# Side-chain replacements in a nanobody against a staphylococcal sigma factor

A phenylalanine projects from a helix of the target, a Sigma-70 family RNA polymerase sigma factor from Staphylococcus, amid hydrophobic side chains and several acidic ones. This is the site the nanobody is modelled to cover. All structures and effects on binding described here are computed predictions, not measurements.

Target sequence: MNYDKATLRKFILNYHSIQKNDEVSDNNDNLDDFFEINNQEETNLFDENNIEEVIFYNELENIVERVGTDKEYFIFILLTEGYSYKEIGDVFNVTAGRIGQMFNNLLEKLS

Starting nanobody: QVQLQESGGGLVQAGGSLRLSCAASGRTVRIFIMGWYRQAPGKEREFVATIFSAGPTYYADSVKGRFTISRDNAKNTVYLQMNSLKPEDTAVYYCAASRNVNIRLLGRVPSEYQYWGQGTQVTVSS

This is the structural model for those sequences.
Amino acid sequence: MNYDKATLRKFILNYHSIQKNDEVSDNNDNLDDFFEINNQEETNLFDENNIEEVIFYNELENIVERVGTDKEYFIFILLTEGYSYKEIGDVFNVTAGRIGQMFNNLLEKLS
Amino acid sequence: QVQLQESGGGLVQAGGSLRLSCAASGRTVRIFIMGWYRQAPGKEREFVATIFSAGPTYYADSVKGRFTISRDNAKNTVYLQMNSLKPEDTAVYYCAASRNVNIRLLGRVPSEYQYWGQGTQVTVSS
Repeated sequence: MNYDKATLRKFILNYHSIQKNDEVSDNNDNLDDFFEINNQEETNLFDENNIEEVIFYNELENIVERVGTDKEYFIFILLTEGYSYKEIGDVFNVTAGRIGQMFNNLLEKLS
Repeated sequence: QVQLQESGGGLVQAGGSLRLSCAASGRTVRIFIMGWYRQAPGKEREFVATIFSAGPTYYADSVKGRFTISRDNAKNTVYLQMNSLKPEDTAVYYCAASRNVNIRLLGRVPSEYQYWGQGTQVTVSS
């Protein structure tokens, strides 16, 4: 993995937003918010950049599984799903700052 | 895909103990949120316990202090140790697994679990 720590952090923390936008398939009141899409499933295959990001995510997840502790790996999963540090900290009974530090430690293992 | 198989149910006298096992196959569940649910006749399925990856555990109030959920990732297995059993613990017990639950609900919502076992009967006689 030859990406710097800041690039990995940005990718991980924003991944859910990229995948969530690709999952928008409603065709009525959402049209005002999401260009005129008439068929949600057949028209949602249009963004090759999301395909590349899914491929990169899968490679990154494999590395995280190998080099991270079980806790670091689980934190990685939750961050890519869009949970905040505080939400994750509530599950582990630790502060959001402690979650941030554990995530930083994982990022050092990846960069 | 994940297949879950419960075992360890049976008939036990009140005050007794049982240990349920849930063996997972198909893939490792080490990063999954795992839970135990139970359903008594005529009732809705209810939360018993959940265990998050890396260890945090949560329990229904009715079983707290008596039941202990644990996991053994080397055996790809989750356990429910049930002590001080009462007749009201009588139910079919189900193991459940998912990578993706709403963690704000602490794994307490059964519809969020992707995989379920077939269930094992626990009967506690008075």

Numbering runs sequentially along each chain and follows no antibody scheme. In the starting model, that phenylalanine, target F74, meets binder I33, F52 and S53. Binder I103 lies against target L78, Y83, E87, I88 and V91, while binder R30, R99 and R104 form salt bridges with the target's acidic residues. Each design is compared with its parent, the best design up to that point.

## S53T and P56E

Together, these CDR2 replacements give a poorer predicted binder. In the parent, S53 rests on target F74, and P56 on target V91 and F92. The variant cannot be placed reliably. A carboxylate beside those nonpolar residues may be costly, though its effect cannot be separated from the threonine's. The parent is kept.

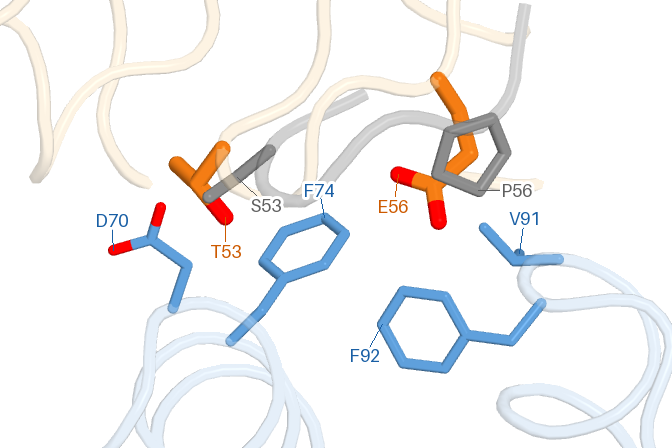
P56E and S53T near target D70, F74, V91 and F92, with old side chains gray, new ones orange and target residues blue. Here and below, any dashes link polar atoms that lie close in one sampled model; the text goes by what most predictions agree on, which may be fewer bonds.

## F52I and I103F

This pair is predicted to be harmful and is dropped. Binder F52 touches target F74 and V91, while I103 in CDR3 combines its packing with a backbone hydrogen bond to target Y83. No dependable pose emerges for the variant. Both replacements remain hydrophobic, which suggests a problem of shape.

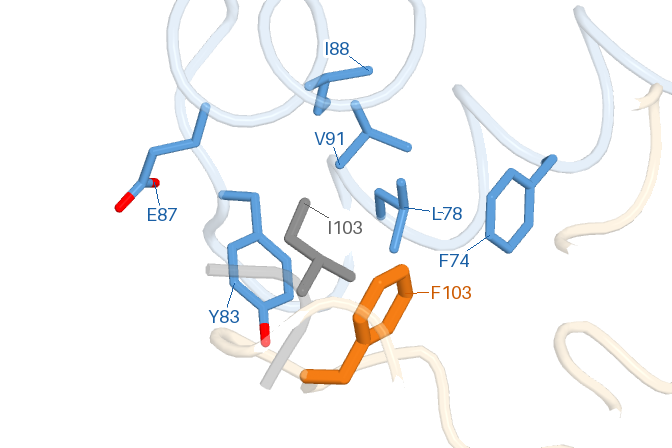
I103F laid onto the parent's pose, among target L78, Y83, E87, I88 and V91.

## N100K and V101W

The design is a poorer predicted binder, so the parent stands. Binder N100 only grazes target E81, and the backbone of V101 hydrogen-bonds to target Y83. Lysine could in principle pair with E81, but the variant's position is too uncertain to tell. The bulky tryptophan may disturb this stretch of CDR3.

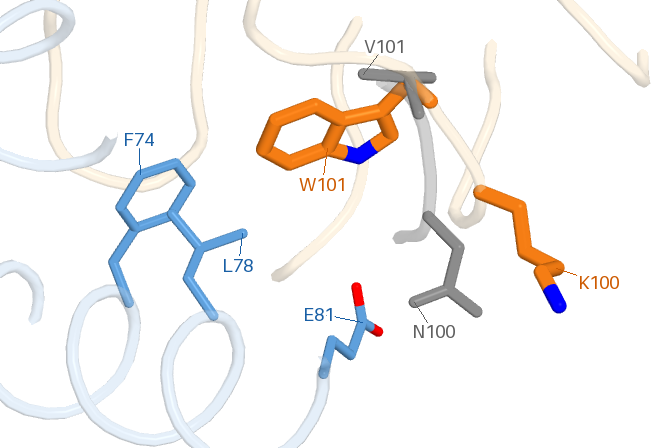
V101W and N100K beside target F74, L78 and E81.

## I33A and R104K

These replacements are predicted to be deleterious, and neither is kept. Binder I33 contacts target F74, and R104 forms a salt bridge with target E87. Alanine offers less nonpolar surface, while lysine keeps the charge but loses arginine's broad hydrogen-bonding group. Either could matter, and the variant has no trustworthy pose to distinguish them.

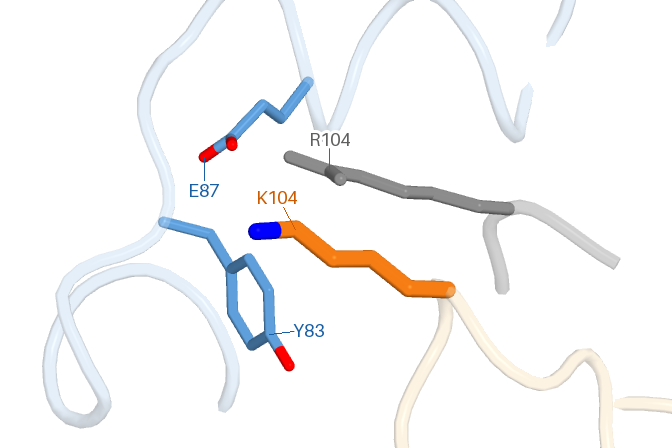
R104K beside target Y83 and E87.

## F52L and A54P

This CDR2 pair yields a better predicted binder, which becomes the parent. L52 keeps the contact with target F74 but gives up V91. P54 retains alanine's contacts with target D70, K71 and F92 and also reaches F74. In CDR3, binder V101 now settles against target F74 and L78.

Proline adds nonpolar surface and restricts the backbone, so closer packing around F74 is a plausible explanation. The credit belongs to the pair.

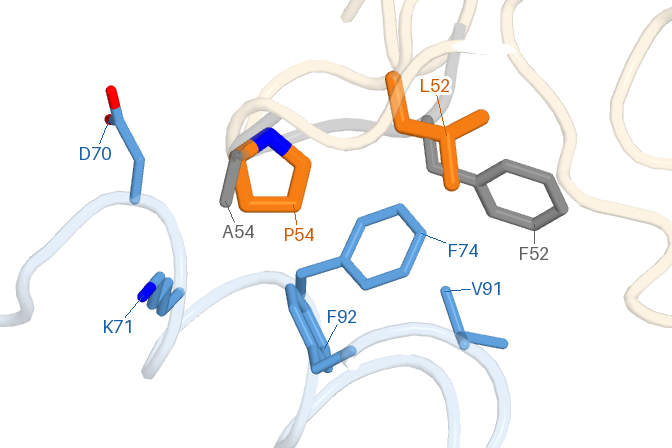
A54P and F52L with target D70, K71, F74, V91 and F92.

## R30N and V101Y

The combination is predicted to be strongly harmful and is discarded. In the current parent, R30 bridges to target E61 and leans on Y73, while V101 lies on target F74 and L78. Asparagine removes the charge, and tyrosine may be too large for the valine's space, but the model leaves the variant's placement unresolved.

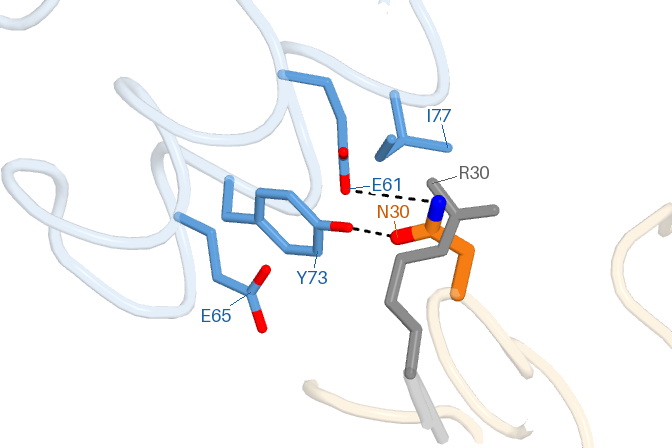
R30N near target E61, E65, Y73 and I77.

## L52I and S53D

A much poorer predicted binder results, and the parent stays. Binder L52 sits against target F74, and S53 just brushes target D70 and F74. The new contacts cannot be assigned with confidence. Aspartate may repel D70, and isoleucine, which branches closer to the backbone than leucine, may fit less well against the ring.

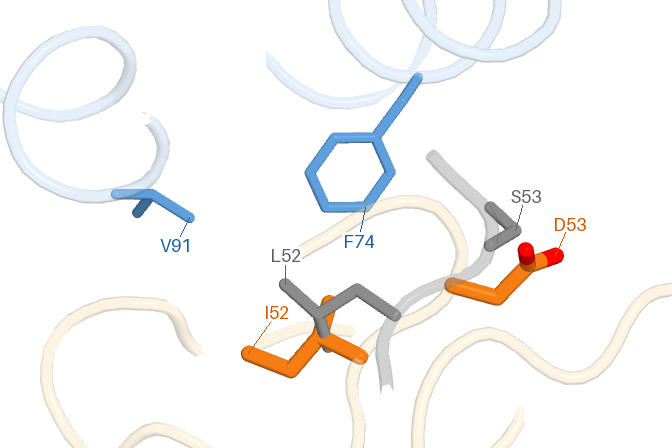
L52I and S53D beside target F74 and V91.

## R30V and P56V

The two valines are predicted to be beneficial and are carried forward. V30 in CDR1 loses the salt bridge to target E61 but still touches Y73. V56 meets target F92 as proline does, and binder L106 gains a contact with target V91. The salt bridge thus appears dispensable here, perhaps because an exposed ion pair competes with water and contributes little.

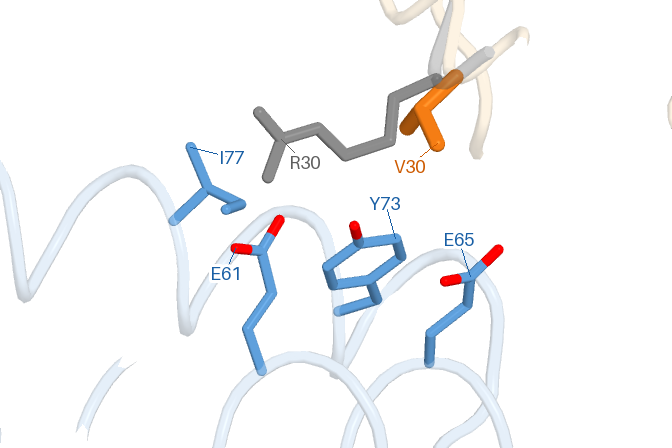
R30V with target E61, E65, Y73 and I77.

## F32E and I103V

This design is a far poorer predicted binder and is set aside. In the parent, F32 lies against target Y73, F74 and I77, and I103 against target Y83, E87, I88 and V91. Glutamate brings charge to a nonpolar patch, while valine shortens a well-packed side chain. Both are plausible costs, although no reliable pose confirms either.

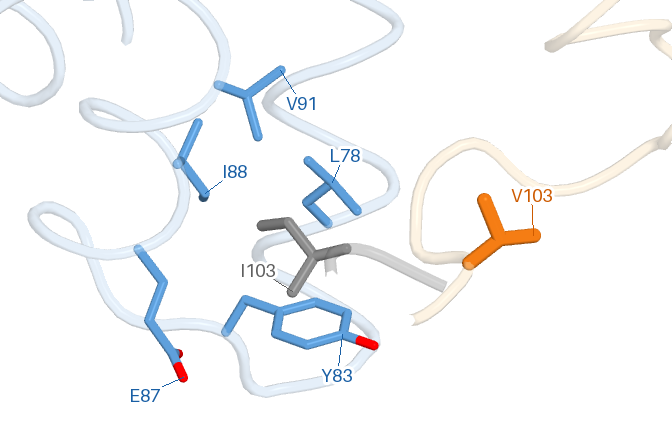
I103V laid onto the parent's pose, with target L78, Y83, E87, I88 and V91.

## V56P and N102D

The pair is predicted to be neutral, and the parent keeps V56 and N102. Proline and valine both contact target F92, and binder residue 102 only skims target Y83 in either form. The apparent tolerance at position 56 hints that R30V matters more in the earlier gain, although that replacement is not tested alone.

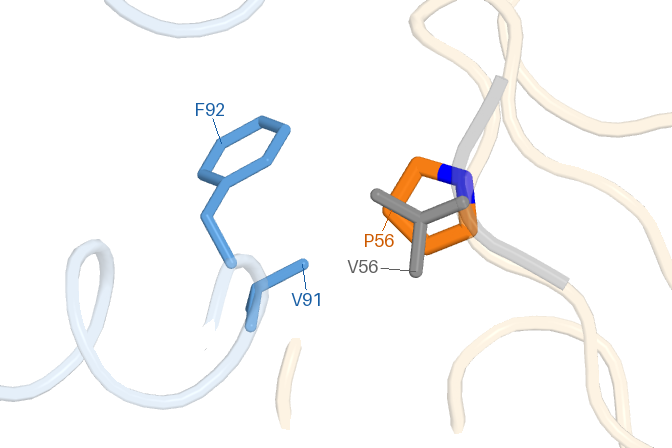
V56P beside target V91 and F92.

## S53H and V101W

These replacements are predicted to be strongly deleterious, leaving the parent in place. S53 makes only glancing contact with target D70 and F74, whereas V101 is seated on target F74 and L78. The variant has no well-defined pose. As with the earlier aromatic replacements at 101, crowding is a reasonable guess, though histidine may contribute.

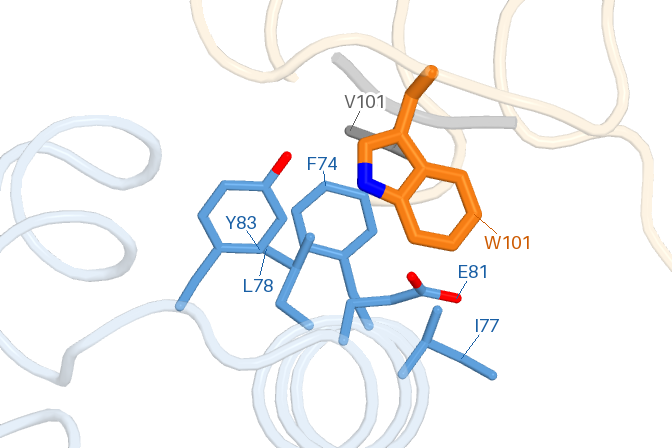
V101W among target F74, I77, L78, E81 and Y83.

## F32M and Y58T

The result is a poorer predicted binder, which is not retained. M32 keeps target F74 and I77 but loses Y73. T58 makes no lasting contact, where tyrosine lightly touches target V91. Binder I103 also exchanges target I88 for L78. The cost may lie in these small losses of packing, spread over the loops.

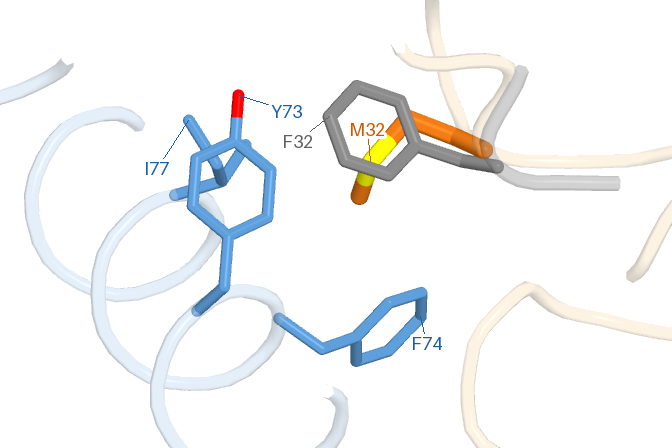
F32M against target Y73, F74 and I77.

## V30Y and Y58W

This pair is predicted to be harmful, so the parent is unchanged. Y30 keeps target Y73, adds E65 and hydrogen-bonds to D70, while W58 remains at the fringe of target V91. These local contacts do not explain the result. Binder I103 again loses target I88, which may signal poorer seating of CDR3.

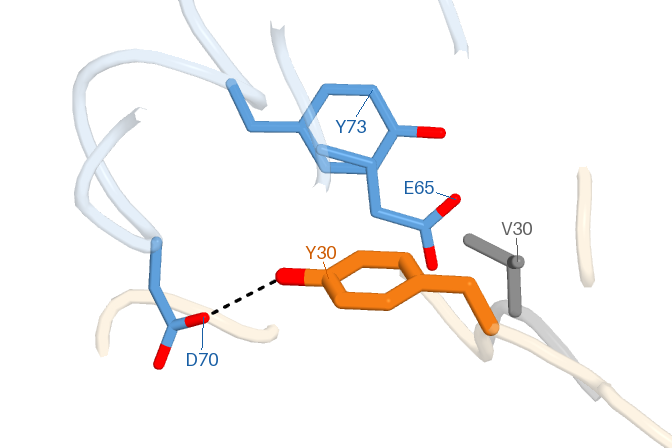
V30Y with target E65, D70 and Y73.

## S53N and L106F

The design is a much poorer predicted binder and is dropped. In the parent, S53 scarcely reaches target D70 and F74, and L106 rests on target V91. A rigid phenyl ring may not fit where leucine does, or asparagine's amide may be costly to bury. Without a credible pose, the cause stays open.

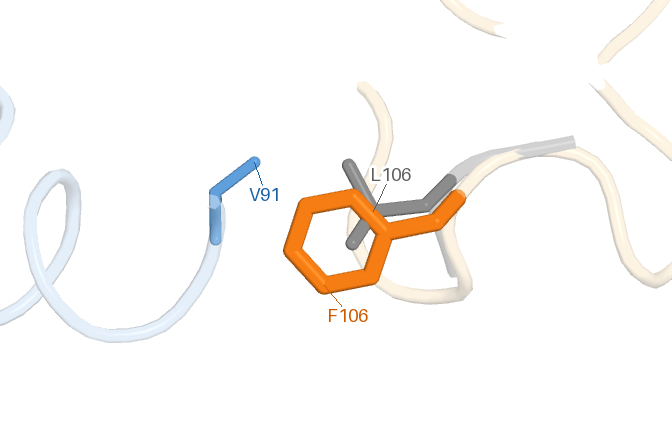
L106F laid onto the parent's pose beside target V91.

## P54L and I103W

Together these are predicted to be very harmful, and neither is adopted. P54 fits against target K71, F74 and F92, and I103 against target Y83, E87, I88 and V91. The variant cannot be positioned with confidence. Both replacements enlarge residues that are already well surrounded, so steric crowding is a likely cause.

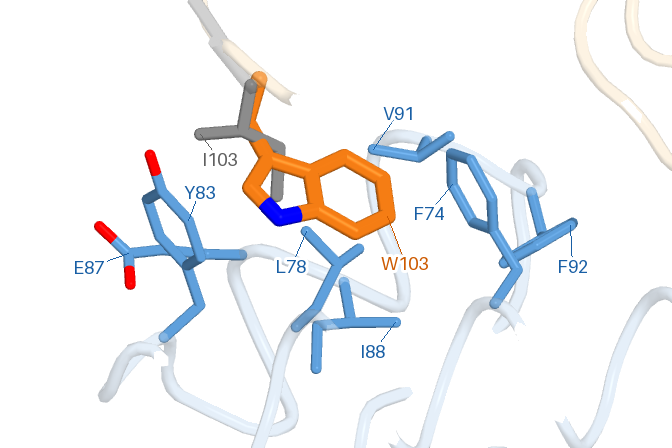
I103W laid onto the parent's pose, among target L78, Y83, E87, I88 and V91.

## F32L and S53Y

This combination is predicted to be helpful and becomes the parent. L32 keeps target F74 but releases Y73 and I77. Y53 packs against target D70, Y73 and F74, where serine makes only marginal contact, and binder P54 regains target D70.

Tyrosine offers a broad ring to the target's aromatic residues and a polar tip suited to an acidic neighborhood. The smaller residue at 32 may make room for it, so the replacements could depend on each other.

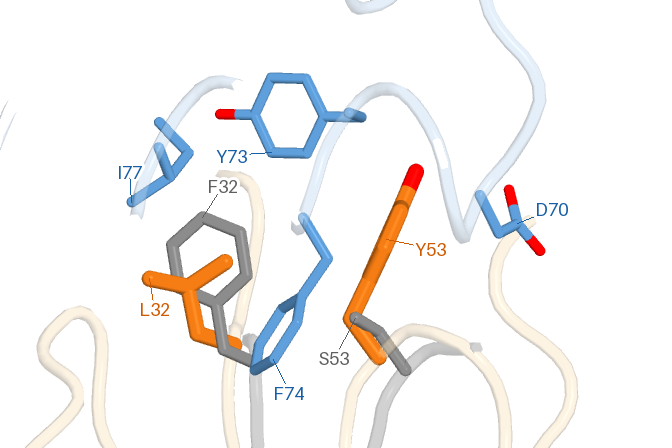
F32L and S53Y with target D70, Y73, F74 and I77.

## Y53K and P54E

The charged pair makes a far poorer predicted binder, and the parent is retained. K53 forms a salt bridge with target D70 and still touches Y73. E54 bridges to target K71 and still touches F92, though no longer D70. Both positions, however, lose target F74. Complementary charges apparently cannot repay the loss of packing on that ring.

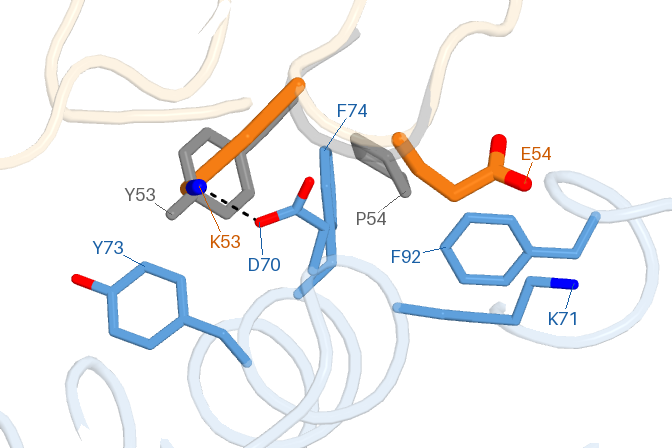
P54E and Y53K with target D70, K71, Y73, F74 and F92.

## Y53T and L106R

These replacements are predicted to be highly deleterious and are not kept. T53 loses target Y73 and hardly reaches D70 and F74. R106 has no stable contact, whereas leucine touches target V91. New contacts appear elsewhere, from binder V56, I103 and R104 to target V91, L78 and Y83 respectively, but they seem insufficient to offset the lost packing.

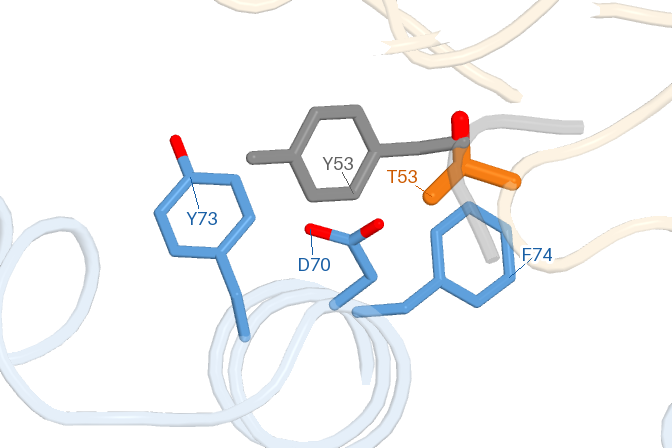
Y53T beside target D70, Y73 and F74.

## The resulting nanobody and the target's preferences

The best design overall carries R30V, F32L, F52L, S53Y, A54P and P56V. It is a far better predicted binder than the start, and its interface is modelled with moderate confidence.

Final nanobody: QVQLQESGGGLVQAGGSLRLSCAASGRTVVILIMGWYRQAPGKEREFVATILYPGVTYYADSVKGRFTISRDNAKNTVYLQMNSLKPEDTAVYYCAASRNVNIRLLGRVPSEYQYWGQGTQVTVSS

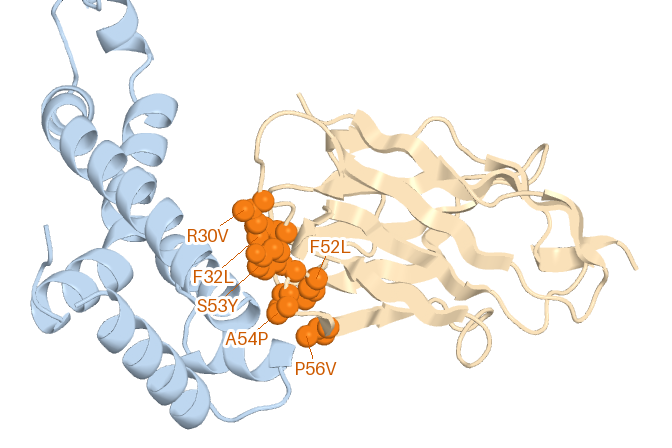
The whole final complex, with the target pale blue, the binder pale orange and side chains that differ from the start as orange spheres.

The predictions favor close, largely nonpolar packing around target F74. Binder L32, L52, Y53 and P54 supply it, with the tyrosine extending to target D70 and Y73 and the proline to target D70, K71 and F92. Nearby, a small valine at binder position 30 meets target E65 and Y73, and either valine or proline at 56 covers target F92. Binder N73, in the framework, adds a hydrogen bond to target D70.

In CDR3 the predictions favor aliphatic side chains of moderate size. V101 rests on target L78, and L106 on target V91. I103 packs among target Y83, E87, I88 and V91 while its backbone hydrogen-bonds to Y83.

The predictions disfavor aromatic residues at binder positions 101, 103 and 106, charges at 32, 53, 54 and 106, and isoleucine at 52. Because the replacements come in pairs, each of these cautions is an inference. Despite the site's many acidic residues, predicted binding appears to depend more on fitting its hydrophobic surface than on adding salt bridges.